Client: The target is a DUF1492 domain-containing protein from Catenibacterium mitsuokai.

Target sequence: MSRVKEQLENYRFLKERVEYLENRLVNVKAISYSSYGSTGIPKTKQDLILEKDELIKEMDETRRLVYSIKDTKLRCILCYRYLDGMTIEQVADEMNYSAHHVWKMLRDALSELENAHKCT

Starting antibody Fv, each chain numbered sequentially: VH: EVQLVESGAEVKKPGASVKVSCKASGYNLTKALITWVRQAPGQGLEWMGWINLSTGRTNYAQRLQGRVTMTTDTSTSTAYMELRSLRSDDTAVYYCARNVPVSAIGFTDALDPWGQGTLVTVSS VL: DIQMTQSPSSLSASVGDRVTITCRASQSIDIPLNWYQQKPGKAPKLLISAASSLQSGVPSRFSGSGSGTDFTLTISSLQPDDFATYYCQQSLNSPWTFGQGTKLEIK

Predicted complex (target, then binder):
Amino acid sequence: MSRVKEQLENYRFLKERVEYLENRLVNVKAISYSSYGSTGIPKTKQDLILEKDELIKEMDETRRLVYSIKDTKLRCILCYRYLDGMTIEQVADEMNYSAHHVWKMLRDALSELENAHKCT
Amino acid sequence: EVQLVESGAEVKKPGASVKVSCKASGYNLTKALITWVRQAPGQGLEWMGWINLSTGRTNYAQRLQGRVTMTTDTSTSTAYMELRSLRSDDTAVYYCARNVPVSAIGFTDALDPWGQGTLVTVSS
Amino acid sequence: DIQMTQSPSSLSASVGDRVTITCRASQSIDIPLNWYQQKPGKAPKLLISAASSLQSGVPSRFSGSGSGTDFTLTISSLQPDDFATYYCQQSLNSPWTFGQGTKLEIK
């Protein structure tokens, strides 16, 4: 699987993990007594912040990849599908296209992304 | 964790209407696509249609067109399916299910989770 | 509309057997093909998506393969918990049509 496809595949999991970490950080009681840090004891507040920041950087890389598409319609369809996590029918409804047309556009958009980033 | 909880079983006479509810538990459905599927006793699964909760738009199975209405109440995170002019062959378990992307790369969506089902019995 | 035809309609098998269920689409659908398991009195449960992707928590004895028009669900070593009805379903186009189901019974 190409690096492009892997980045797109992972985005929603990164988003879910970040949301989980943000909830954990709001609930400081759940992490405040685990300050030992080196023996398999639950992560400190600082460790959770560092993990969140690294995941956000990874999400930013994926957003930049999607934003690199010049065609506005292909860029929008990638955003709806991979960044917003919409189903094909939802994307079709948002853009006033048939589901089949959305499917073809997604295939074209992925092909364009892969071709643009193959030489790395 | 998302759960879909449907309204209780109903017994109806031919010609009546039924309205089944599907409430999301522990999650907001404001941007969900909800599909309704029914299953007659001892039979397979029949796609009825979907409603896009963010836009209110619907897509119904052709054979149900004119008899079915799907609606939403976003304030309670509840989807509704109403079937009118009931006939005995509308006796079935009615499921709601959430449409989700199941692969971020692929174009594949699926139904997950499903509600527990609502038995609607139509008898004269 | 895309019609989905499953084979066989019912199947008797023993614990430990290798079981294969097939699904044929009336026109090519590439890979948007899902498999669901349904036990009596329960809602269907998603097992496999995109022809071959195993859902979280589904035992590794389940596998799926195929693309285009011909698809297969395989259980490598049947367990007592696997007795159920299995449905394939295409999600390429509305209406999202299901196969008629395959009832798997213990012998």

Consultant: All structures and outcomes here are computed, not measured, with binding changes reflecting how a structure prediction model scores each variant's interface.

Client: What does H:K31L do in CDR-H1?

Consultant: Predicted binding is weaker. H:K31 hydrogen-bonds to the target's Q90 through its backbone, which leucine could also do. The variant has no reliable placement, so the contacts leave the loss unexplained.

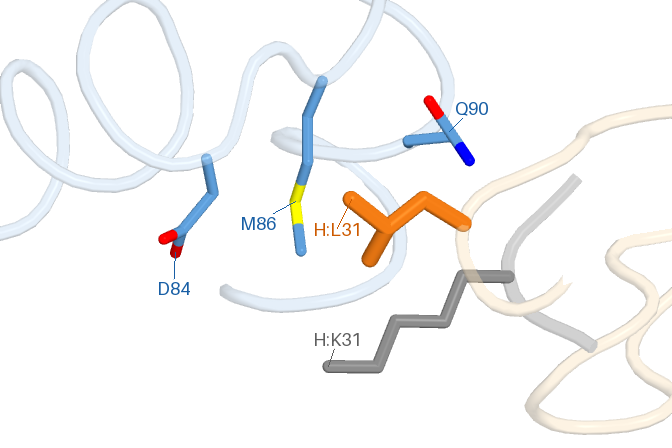
H:K31L near D84, M86 and Q90, with the old side chain gray, the new one orange and target residues blue. Only one of the repeated predictions is pictured each time, with dashes for its possible hydrogen bonds; a bond that most other predictions lack is treated as absent in the text.

Client: And H:R57Y, in CDR-H2?

Consultant: It comes out far behind in the prediction. H:R57 lies against the target's D93 and forms a salt bridge with it. Tyrosine lacks that positive charge, a plausible cost, though its own position is uncertain.

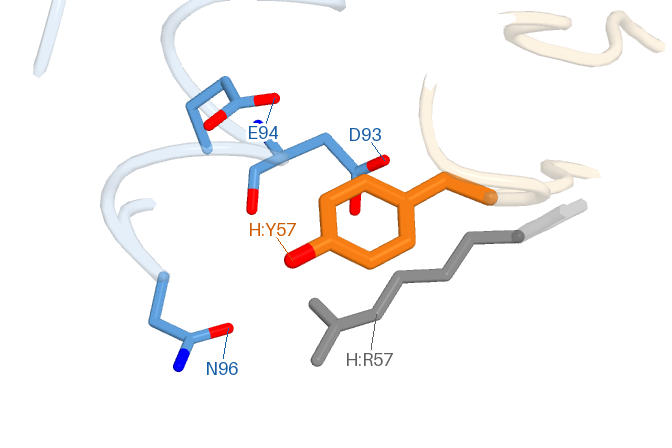
H:R57Y overlaid on the earlier pose, near D93, E94 and N96.

Client: What about L:N93L in CDR-L3?

Consultant: This variant is far inferior by the score. L:N93 has no consistent target contact at this stage, and the leucine version cannot be placed with confidence, so the cause is unclear.

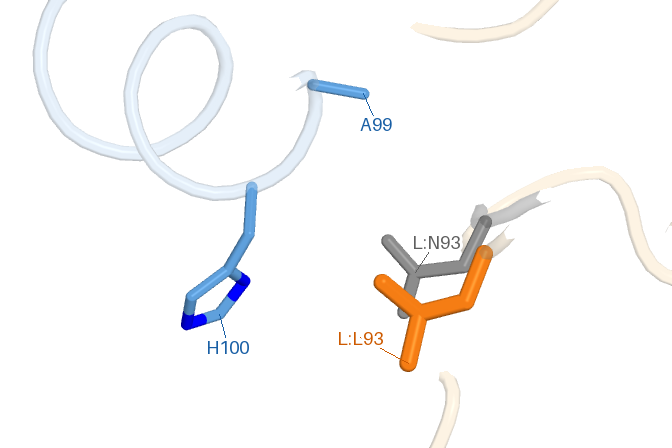
L:N93L overlaid on the earlier pose, near the target's A99 and H100.

Client: Next door, L:S94H?

Consultant: The edit is predicted to be harmful. L:S94 hydrogen-bonds to the target's E89. A bulkier histidine may not fit where the small hydroxyl does, but there is no dependable pose to confirm that.

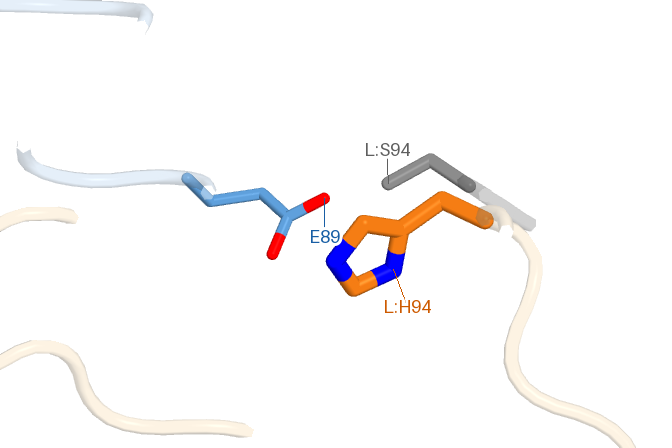
L:S94H beside E89.

Client: How does H:V100L fare in CDR-H3?

Consultant: Predicted binding is much weaker. H:V100 only grazes the target's T87, and the variant's binding mode is unresolved. Valine's compact, branched shape might support the loop, but the contacts do not settle it.

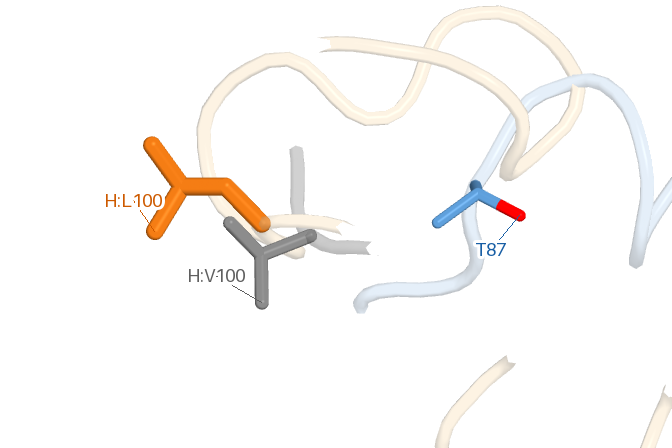
H:V100L overlaid on the earlier pose, near T87.

Client: And H:P101G?

Consultant: It is far inferior by the score. H:P101 nestles against the target's R81, G85, M86 and T87. Glycine gives up both the ring's surface and its rigidity, which may be why no clear pose emerges.

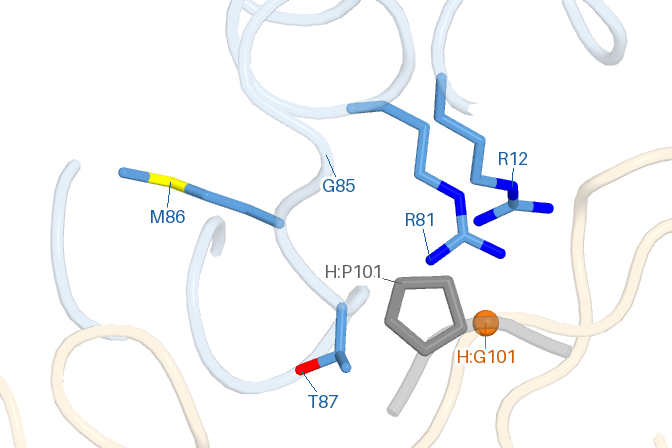
H:P101G with R12, R81, G85, M86 and T87.

Client: What happens with L:D30N in CDR-L1?

Consultant: The prediction puts it far behind. L:D30 rests on the target's W103 and forms a salt bridge with R107. Asparagine is similar in size but neutral, suggesting that charge matters here, although the variant's placement is unreliable.

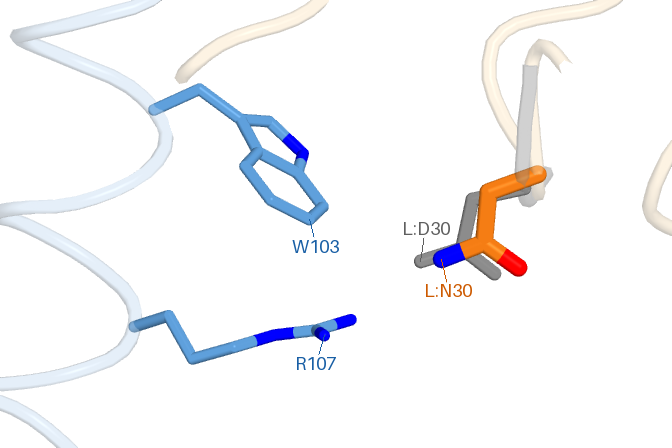
L:D30N overlaid on the earlier pose, near W103 and R107.

Client: Back in CDR-H3, what about H:F107I?

Consultant: Predicted binding is stronger, so this replaces the starting design as the current lead. H:F107 sits against the target's W103, L106, R107 and L110. Isoleucine keeps those contacts, reaches I88 and adds a backbone hydrogen bond to W103. The smaller, branched side chain probably settles better into this largely hydrophobic patch between helices.

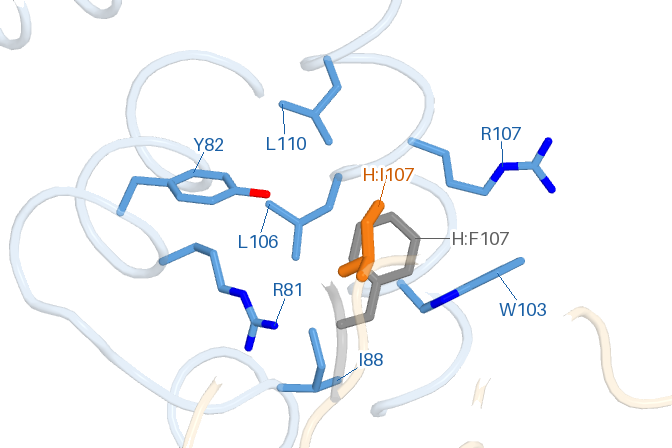
H:F107I among R81, Y82, I88, W103, L106, R107 and L110.

Client: What does H:I105Q do on that background?

Consultant: It comes out ahead in the prediction and joins the current lead. H:I105 leans on the target's M1, whereas glutamine just brushes K5. Meanwhile, the backbones of H:A104 and H:G106 gain hydrogen bonds to K5, and H:D109 gains contact with I88. The benefit seems to come from the loop resettling around a polar residue.

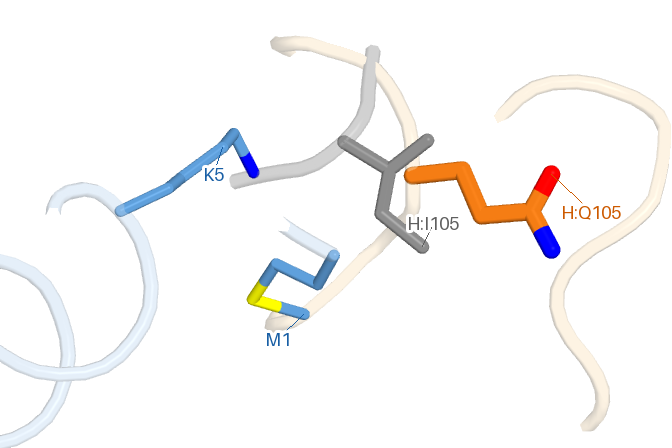
H:I105Q near M1 and K5.

Client: And H:P101M?

Consultant: It is inferior to the current lead by the score. Proline now contacts the target's R81 and T87. Methionine keeps R81, trades T87 for R12 and Y82, and hydrogen-bonds to R12 through its backbone. However, H:A104 and H:G106 lose their bonds to K5. Taken with the glycine variant, this suggests that proline holds the loop in a useful shape.

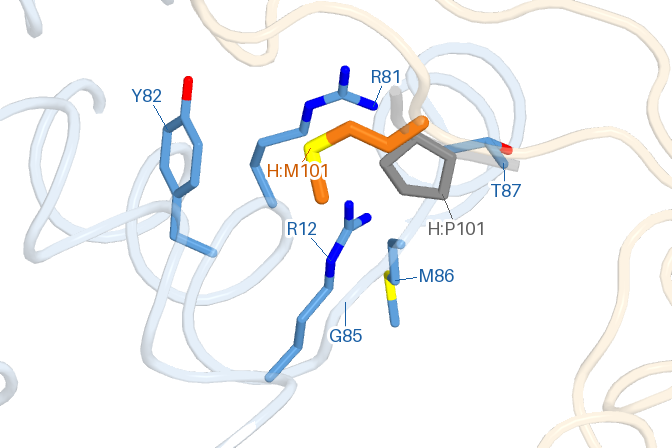
H:P101M with R12, R81, Y82, G85, M86 and T87.

Client: How about L:S94Y?

Consultant: Predicted binding is much weaker, and the pose is uncertain. Tyrosine has a hydroxyl, but carries it much farther out than the serine that bonds to the target's E89. As with histidine, a ring may be too large here.

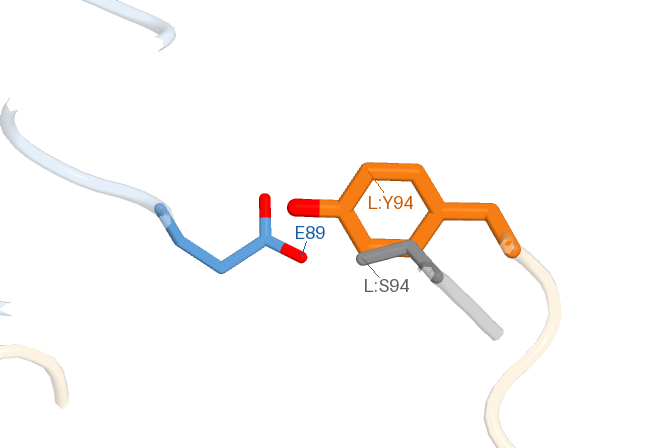
L:S94Y overlaid on the earlier pose, beside E89.

Client: What about H:L33I in CDR-H1?

Consultant: That edit is predicted to be harmful. Both isomers lie against the target's E89 and Q90, but H:G106 loses its backbone bond to K5. Branching closer to the backbone may shift how the neighboring CDR-H3 sits.

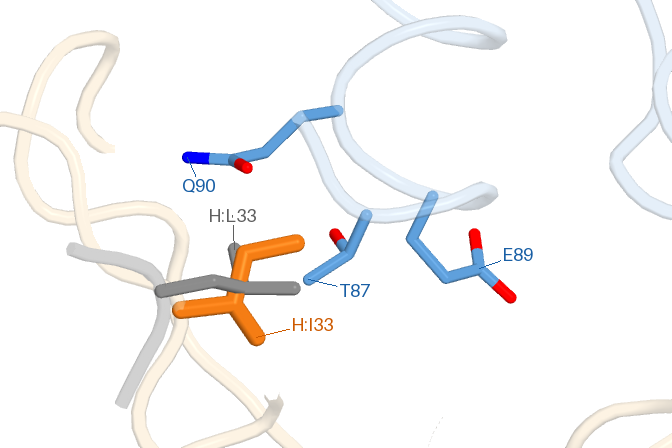
H:L33I near T87, E89 and Q90.

Client: And H:V102I in CDR-H3?

Consultant: It is superior by the score and is carried into the current lead. Valine skims the target's E9, and isoleucine skims R12 and R81 as well. Next door, H:S103 regains a hydrogen bond to E9 and adds another to R12, so the extra carbon may help by positioning that serine.

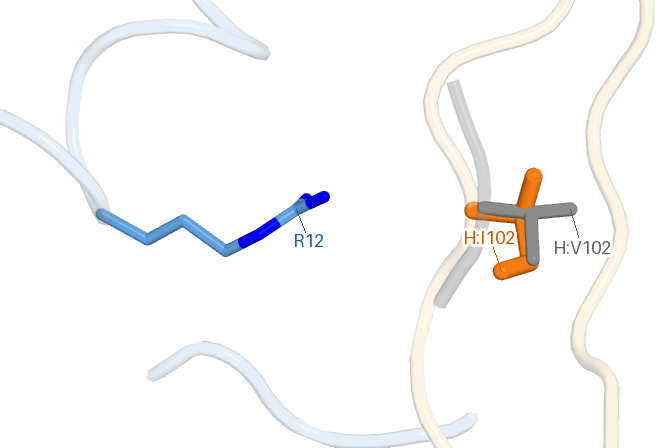
H:V102I near R12.

Client: What does H:R57K do?

Consultant: It comes out far behind in the prediction. Lysine keeps the salt bridge to the target's D93 and also lies against it, so the contacts do not explain the drop. With tyrosine also unfavorable, arginine's reach and flat guanidinium group may matter beyond its charge.

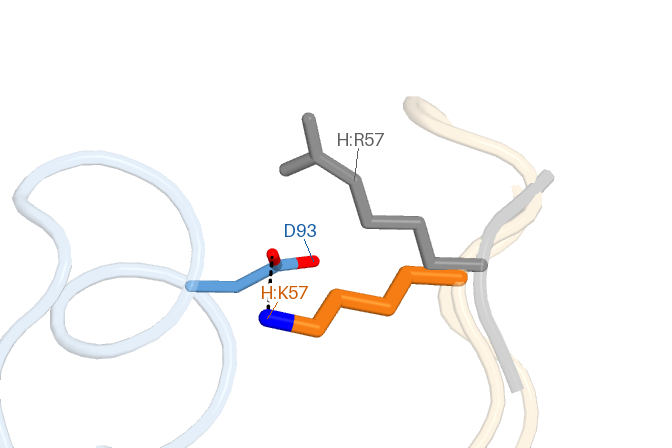
H:R57K beside D93.

Client: And H:S103L?

Consultant: Predicted binding is much weaker. Serine's hydrogen bonds to the target's E9 and R12 give way to leucine pressing against E9, R12, R81 and Y82. H:P101 swaps R81 for M86, H:A104 loses its bond to K5, and H:Q105 loses a bond it has by now formed to M1's backbone. A greasy side chain among charged residues probably displaces the loop.

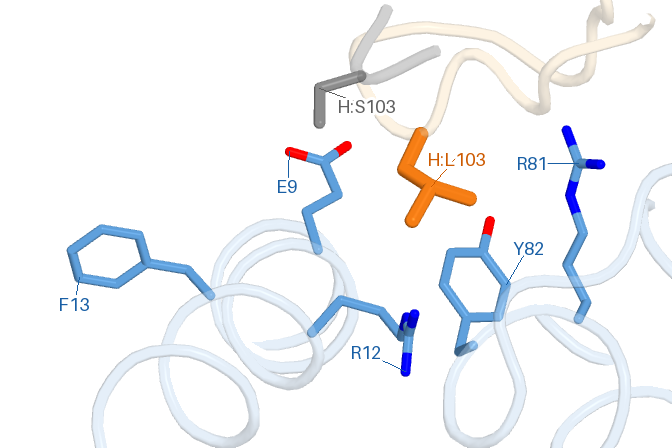
H:S103L among E9, R12, F13, R81 and Y82.

Client: How does H:A32E fare in CDR-H1?

Consultant: The edit is predicted to be very harmful. Alanine and glutamate both make only glancing contact with the target's Q90, but H:S103 loses its bond to R12. The added bulk and charge may disturb CDR-H3 indirectly.

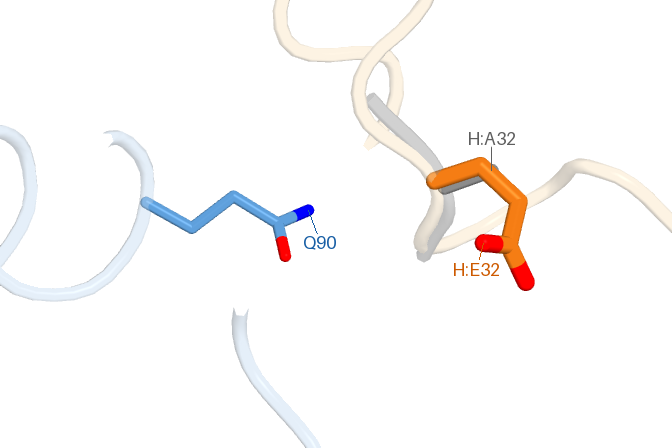
H:A32E near Q90.

Client: What about H:D109E in CDR-H3?

Consultant: It is far inferior by the score. H:D109 forms a salt bridge with the target's R81, sits against T87 and I88, and hydrogen-bonds to I88's backbone. Glutamate keeps the charge, but its extra length likely spoils that geometry, and the variant has no trustworthy placement.

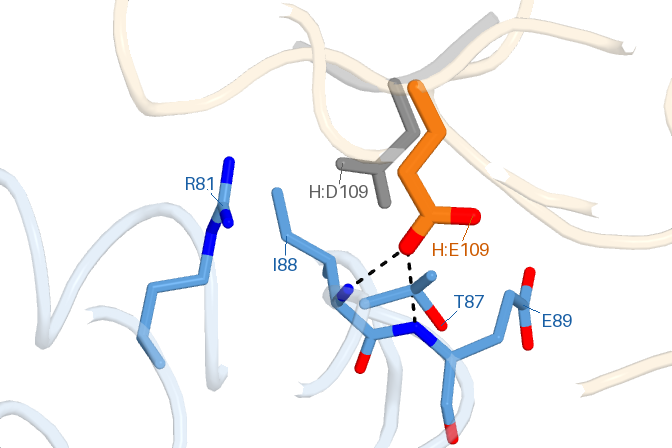
H:D109E with R81, T87, I88 and E89.

Client: Which design is best overall?

Consultant: The one combining H:F107I, H:I105Q and H:V102I, all in CDR-H3. Its predicted binding is much stronger than the starting design's, with moderate confidence in the modelled interface.

Final sequence: VH: EVQLVESGAEVKKPGASVKVSCKASGYNLTKALITWVRQAPGQGLEWMGWINLSTGRTNYAQRLQGRVTMTTDTSTSTAYMELRSLRSDDTAVYYCARNVPISAQGITDALDPWGQGTLVTVSS VL: DIQMTQSPSSLSASVGDRVTITCRASQSIDIPLNWYQQKPGKAPKLLISAASSLQSGVPSRFSGSGSGTDFTLTISSLQPDDFATYYCQQSLNSPWTFGQGTKLEIK

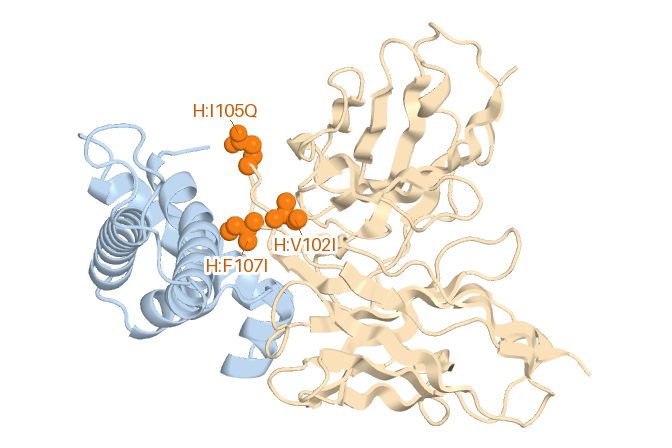
The final complex, with the target pale blue, the binder pale orange and the changed side chains as orange spheres.

Client: So what does this target want from a binder?

Consultant: The predictions favor a closely fitted CDR-H3. They prefer isoleucine to phenylalanine at H:107, against the target's I88, W103, L106, R107 and L110. They favor a short acid, H:D109, for R81 and the I88 backbone, and a small hydroxyl, H:S103, for E9 and R12. H:V100, H:P101, H:I102 and polar H:Q105 appear to shape the loop so that its backbone can meet K5.

Around that loop, they favor H:R57 for D93, H:L33 against E89 and Q90, and a small L:S94 for E89, with H:K31 and H:A32 retained. L:D30 beside W103 and L:N93 are also worth keeping, although in the final model the former no longer bridges to R107 and the latter bonds to the backbone of the target's H100.

Avoid rings at L:94, hydrophobic bulk at H:103 and edits that cost the hydrogen bonds to K5 or R12. Even conservative swaps need caution: keeping the charge at H:57 or H:109 does not preserve predicted binding.